# Interface changes in a nanobody against a sigma-70 region 4 protein

The target was an RNA polymerase sigma-70 region 4 domain-containing protein from Ruminococcus.

Target sequence: MTTTDEVKDYLRQAYKLDRRLQREQRKLEQLQSKVRYVSPSFEGMGGHGSDDKMSKAVADIIERTQRVQELTATYTARYGEIEQAIHSLHDDVLEEVLELRYLQYLKWDKIAERMNYTERHITRLHGIALKKMSVNVLECHP

Starting nanobody, numbered sequentially: EVQLVESGGGLVQAGGSLRLSCVASGIDISSDLMAWYRQPPGNERDWVATILLGGTGYADSVKGRFTVSRDNAKNTLYLQMNSLEPEDTATYYCWDKRYRIWGQGTLVTVSS

All structures and binding outcomes here are predictions drawn from a modeled interface, not measurements.

## The CDR2 loop and CDR3 position 100

Step 1. Following Thr56Gly in CDR2, the binder was predicted to bind more strongly, and the variant became the parent for the next step. Threonine and glycine both only grazed target Gln69, so contacts did not explain the gain. Glycine may have allowed the loop a more comfortable backbone conformation.

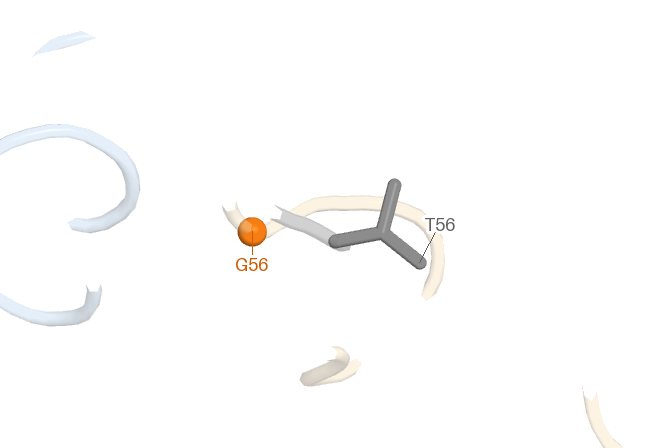
Close-up of Thr56Gly, with the old side chain gray and the new one orange; target residues, blue in other close-ups, are too distant to be drawn. Throughout, dashed lines are the polar contacts of just the one model drawn; the text follows the consensus of the predictions, so the two can differ.

Step 2. With Leu52Gln/Gly54Gln made in CDR2, binding was expected to be poorer, and the parent was kept. Gln52 lay against target Thr72, as leucine had, and added hydrogen bonds to target Gln25 and Thr72. Position 54 went from brushing target Gln69 to hydrogen bonding with Gln32. The new bonds may not have repaid the cost of drawing flexible polar groups out of water, although neither change was tested alone.

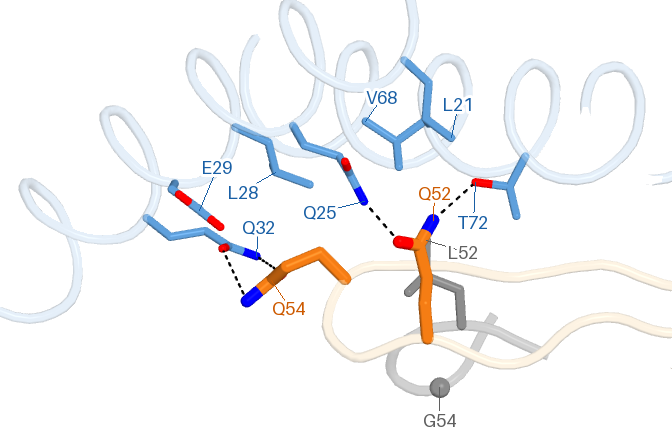
Leu52Gln/Gly54Gln, with target residues including Gln25, Gln32 and Thr72.

Step 3. In the Gly56Pro variant, predicted recognition of the target was far poorer than in the parent. Gly56 had made only marginal contact with target Gln69, yet the variant could not be placed reliably on the target. Proline restricts the backbone, so this result and step 1 both suggested a need for conformational freedom here. Gly56 was retained.

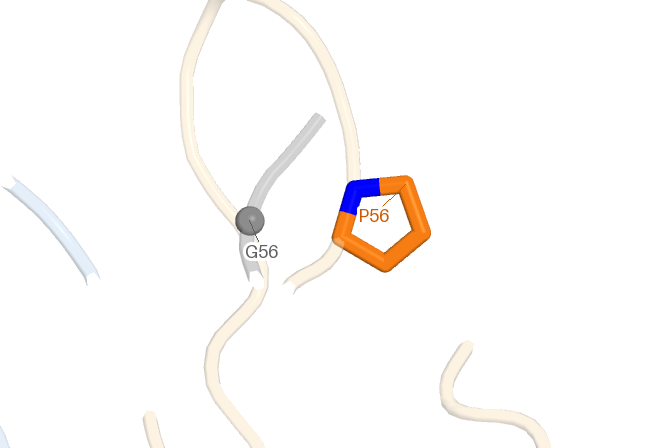
Gly56Pro laid onto the parent's pose, with no target residue near enough to be drawn.

Step 4. Given Arg100Lys in CDR3, the binder was predicted to bind about as well as before, and the parent stood. Arg100 had formed a salt bridge with target Asp18, hydrogen bonded to the backbone of Leu103 and rested against Tyr79. Lysine kept only the Tyr79 contact, implying that arginine's polar interactions brought little net benefit.

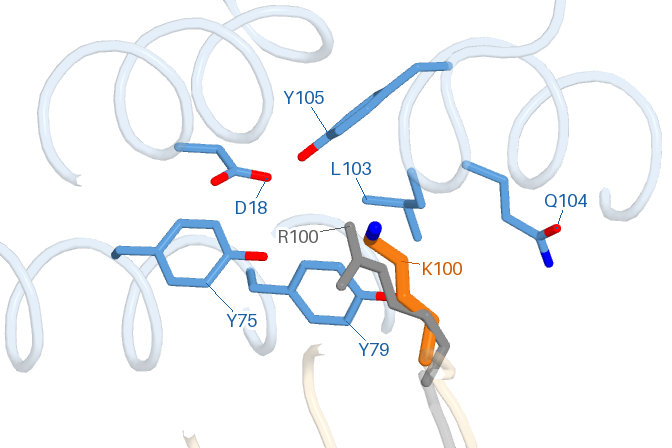
Arg100Lys, with target residues including Asp18, Tyr79 and Leu103.

## CDR1 and CDR2 along the target helices

Step 5. On modeling, Leu52Tyr appeared to help binding, and it was carried forward. Leucine had contacted only target Thr72, whereas tyrosine lay against Gln25, Val68 and Thr72, hydrogen bonded to Gln25 and made a backbone hydrogen bond to Gln69. The neighboring binder residue Leu53 gained contact with target Thr65 and its own backbone bond to Gln69, although binder Tyr37 lost its packing against target Thr76. A broad ring with a polar tip seemed well suited to this partly polar surface and may have seated the adjoining backbone.

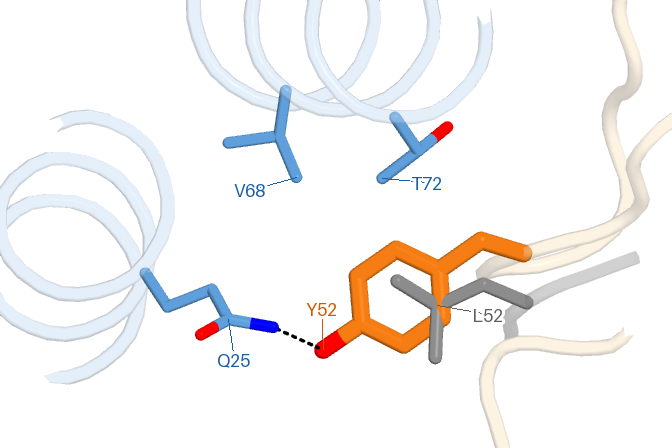
Leu52Tyr beside target Gln25, Val68 and Thr72.

Step 6. For Tyr52Arg, the computed binding verdict was strongly unfavorable, and tyrosine stayed. Arginine still hydrogen bonded to target Gln25 and touched Thr72, but lost the packing against Gln25 and Val68 and the backbone bond to Gln69. Binder Leu53 let go of target Thr65 and Gln69, while at target Thr76 binder Ala35 lost contact and Tyr37 regained packing. A hydrogen bond to Gln25 was apparently no substitute for the ring.

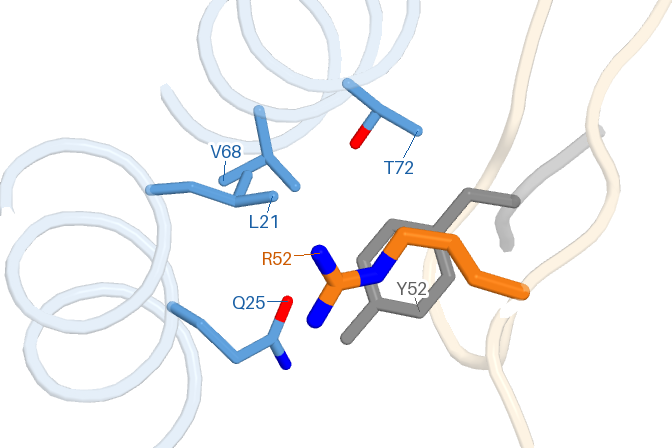
Tyr52Arg among target Leu21, Gln25, Val68 and Thr72.

Step 7. Following Tyr52Ser, the binder was predicted to bind much more weakly, and the change was dropped. Serine scarcely reached target Gln25 and Thr72, and binder Leu53 again lost its contacts. Added packing by binder Tyr37 on target Thr76 and binder Arg100 on target Tyr79 did not compensate. A hydroxyl on so short a side chain probably could not span the gap that tyrosine filled.

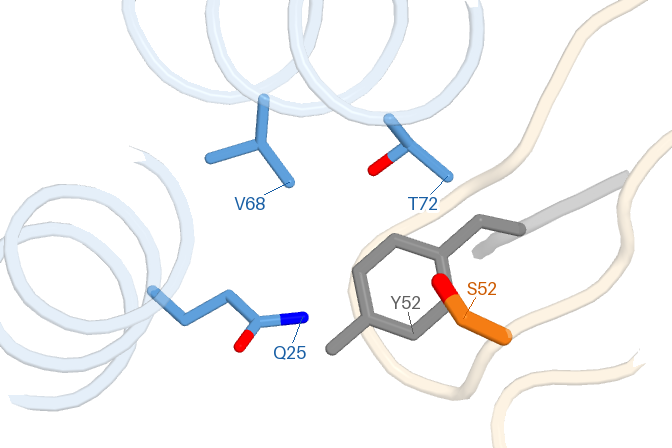
Tyr52Ser with target Gln25, Val68 and Thr72.

Step 8. With Ala35Asn/Gly55Ala made in CDR1 and CDR2, binding was expected to be far poorer, and the parent was kept. The binder adopted a different pose. Position 35 exchanged packing against target Thr76 for a hydrogen bond to Glu83, while position 55 moved from the fringe of target Gln69 onto Thr72, Ala73 and Thr76. Either larger side chain might have disrupted the original fit, and their effects could not be separated.

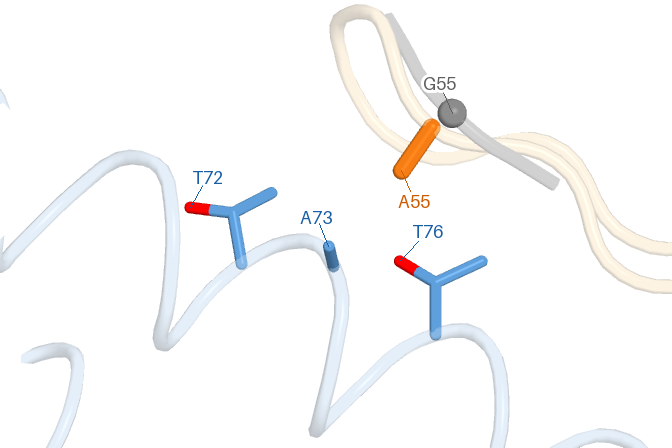
Gly55Ala with target Thr72, Ala73 and Thr76, the parent laid onto the new pose.

Step 9. In the Tyr52Val variant, modeled recognition was much poorer than in the parent, which was retained. Valine only skimmed target Gln25 and Thr72, and binder Leu53 lost its hold on target Thr65 and Gln69. Hydrophobicity without tyrosine's reach appeared insufficient.

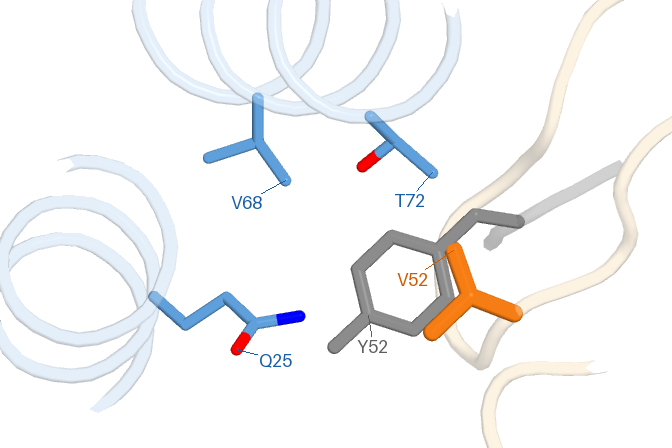
Tyr52Val next to target Gln25, Val68 and Thr72.

Step 10. Given Leu33Pro in CDR1, the binder was predicted to bind far worse, and leucine was kept. Leu33 had rested against target Thr72, whereas the variant had no dependable binding orientation. Proline both shortens the hydrophobic side chain and removes a backbone amide hydrogen, so it may have disturbed the local fold as well as the contact.

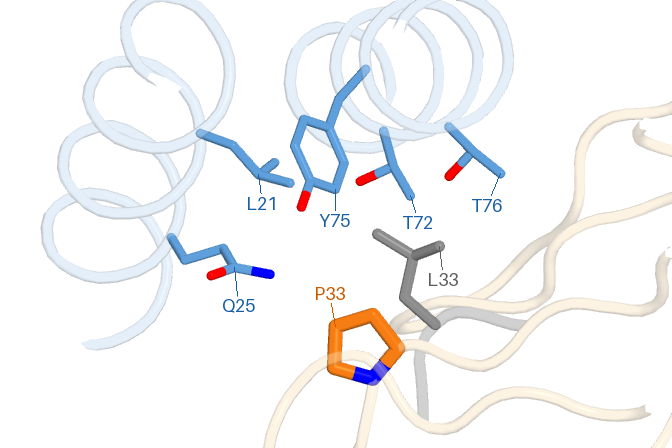
Leu33Pro, with target residues including Thr72, Tyr75 and Thr76.

Step 11. On modeling, Gly57Asp in CDR2 appeared to hurt binding severely, and it was discarded. Glycine had lightly touched target Ala73, and with aspartate the placement of the binder became uncertain. A carboxylate may have been costly to bury or repelled by nearby target Glu70, but no reliable contacts were available to check this.

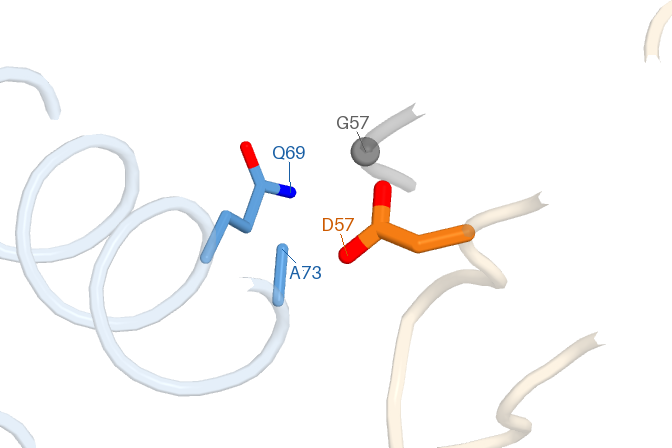
Gly57Asp beside target Gln69 and Ala73.

## The CDR3 face and the other loops

Step 12. For Trp95Tyr/Lys97Asn in CDR3, the predicted effect on binding was strongly unfavorable, and the parent stood. Trp95 had lain against target Tyr75 and Tyr79, while Lys97 had paired with target Asp18 and leaned on Tyr75. No well-defined complex emerged for the variant. The smaller ring, the lost charge or both could have been responsible.

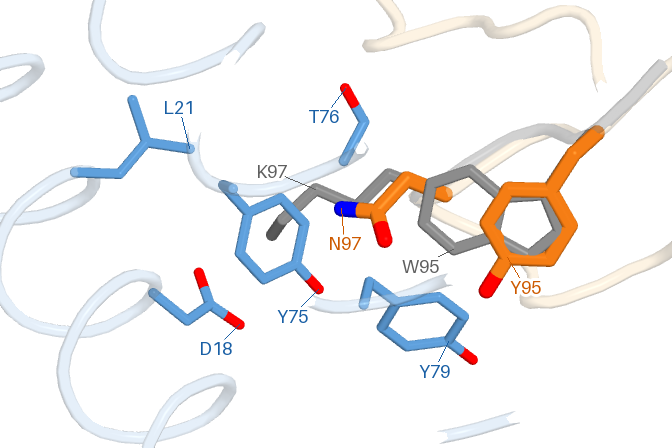
Trp95Tyr/Lys97Asn laid onto the parent's pose, with target residues including Asp18, Tyr75 and Tyr79.

Step 13. Following Gly55Arg in CDR2, computed binding was much weaker, and glycine was retained. Arginine packed against and hydrogen bonded to target Gln69, which glycine had hardly touched. However, binder Leu53 lost its backbone bond to that same residue and its contact with target Thr65. The new side chain seemed to displace a more valuable arrangement of the loop.

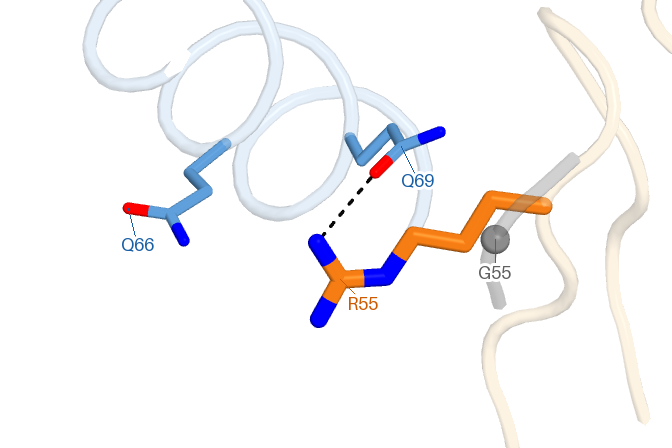
Gly55Arg with target Gln66 and Gln69.

Step 14. With Ser30Gly/Tyr52Leu made, binding was expected to be poorer, and neither change was kept. Position 30 in CDR1 had no stable target contact in either form. Leu52 retained only target Thr72, binder Leu53 lost its contacts, and binder Ala35 parted from target Thr76. Because step 5 had isolated the opposite exchange at position 52, loss of tyrosine was the likely cause, while the effect of Ser30Gly remained unknown.

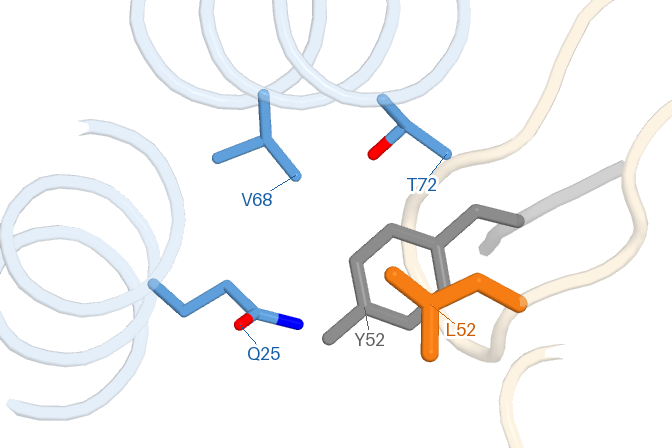
Tyr52Leu beside target Gln25, Val68 and Thr72.

Step 15. In the Gly57Gln/Arg100Phe variant, predicted recognition was improved over the parent, and both changes were carried forward. Where glycine had merely brushed target Ala73, Gln57 lay along Gln69, Glu70 and Ala73. Position 100 gave up its salt bridge with target Asp18 and instead set a ring against Tyr79 and Gln104. Binder Tyr37 and Leu53 also gained packing with target Thr76 and Val68, respectively. Neither change could be credited alone, but the tolerance of neutral glutamine suggested that aspartate's charge or shape, more than its bulk, had mattered in step 11.

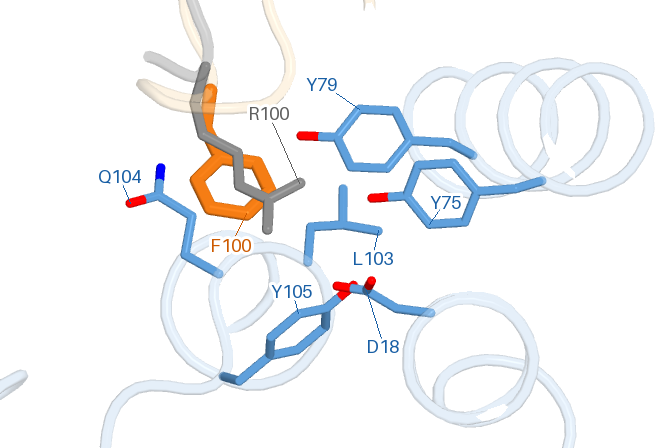
Arg100Phe, with target residues including Asp18, Tyr79 and Gln104.

Step 16. Given Lys97Asn alone, the binder was predicted to bind far worse, and lysine stayed. The variant could not be positioned with confidence. Short, neutral asparagine presumably could replace neither the salt bridge to target Asp18 nor the packing against Tyr75. This change might also have explained step 12, although that parent still had Arg100 as another partner for target Asp18.

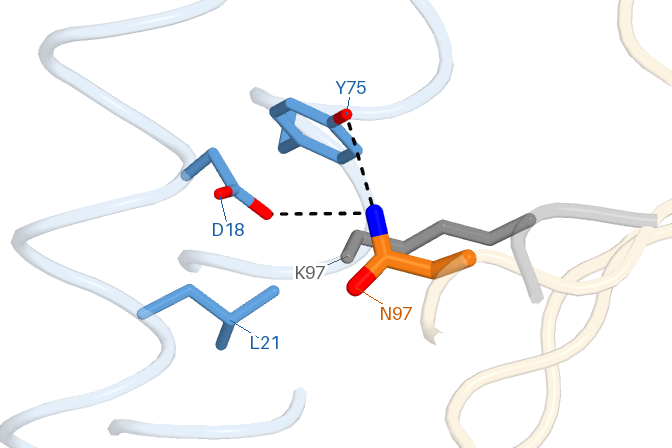
Lys97Asn with target Asp18, Leu21 and Tyr75.

Step 17. On modeling, Leu53Phe in CDR2 appeared to hurt binding, and it was not adopted. Leucine had fitted against target Thr65 and Val68, with a backbone hydrogen bond to Gln69. Phenylalanine made only glancing contact with target Leu28 and Gln32, and binder Tyr52 also lost its backbone bond to target Gln69. The rigid ring probably did not fit the space that leucine occupied.

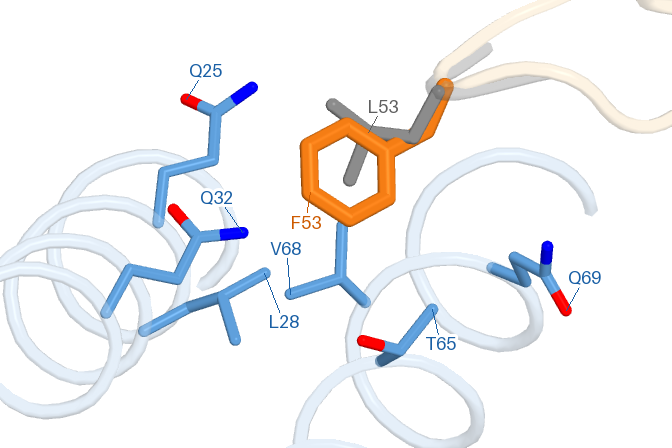
Leu53Phe, with target residues including Leu28, Gln32, Thr65, Val68 and Gln69.

## The whole interface

The best design was that of step 15, carrying Leu52Tyr/Thr56Gly/Gly57Gln/Arg100Phe. It was predicted to bind far better than the starting nanobody, and its interface was modeled with confidence.

Final sequence: EVQLVESGGGLVQAGGSLRLSCVASGIDISSDLMAWYRQPPGNERDWVATIYLGGGQYADSVKGRFTVSRDNAKNTLYLQMNSLEPEDTATYYCWDKRYFIWGQGTLVTVSS

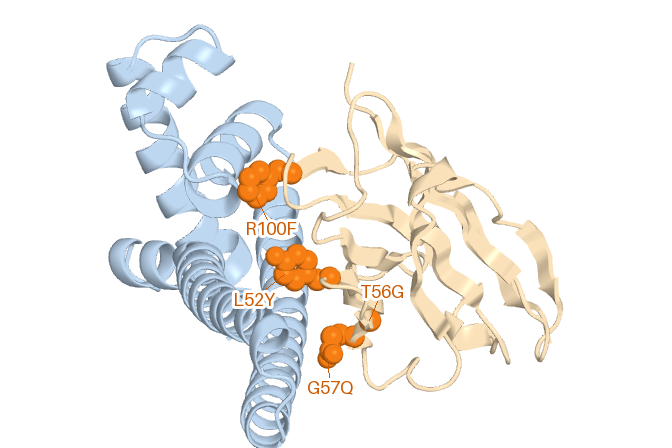
The final complex, with the target pale blue, the binder pale orange and side chains that differ from the start shown as orange spheres.

The predictions favored a binder covering the target's helical stretch from Thr65 to Gln84. Binder Leu33, Ala35 and Thr50, with framework Tyr37 and Trp47, formed the center around target Thr72 and Thr76. Framework Glu44, Arg45 and Trp102 extended the surface to target Tyr79, Glu83 and Gln84. Of these binder positions, only 33 and 35 were varied, so preferences at the others remained untested.

In CDR2, the predictions favored tyrosine at 52 to span target Gln25, Val68 and Thr72, and leucine at 53, with both backbones bonded to target Gln69. Glycine was preferred at 55 and 56. In CDR3, they favored positively charged Lys97 opposite target Asp18, with Trp95 retained against target Tyr75 and Tyr79. Neutral Gln57 and aromatic Phe100 were favored as a pair.

The predictions argued against proline at 33 or 56, smaller residues or arginine at 52, phenylalanine at 53, arginine at 55, aspartate at 57 and asparagine at 97. Overall, they favored close packing and an undisturbed CDR2 backbone over additional side-chain hydrogen bonds.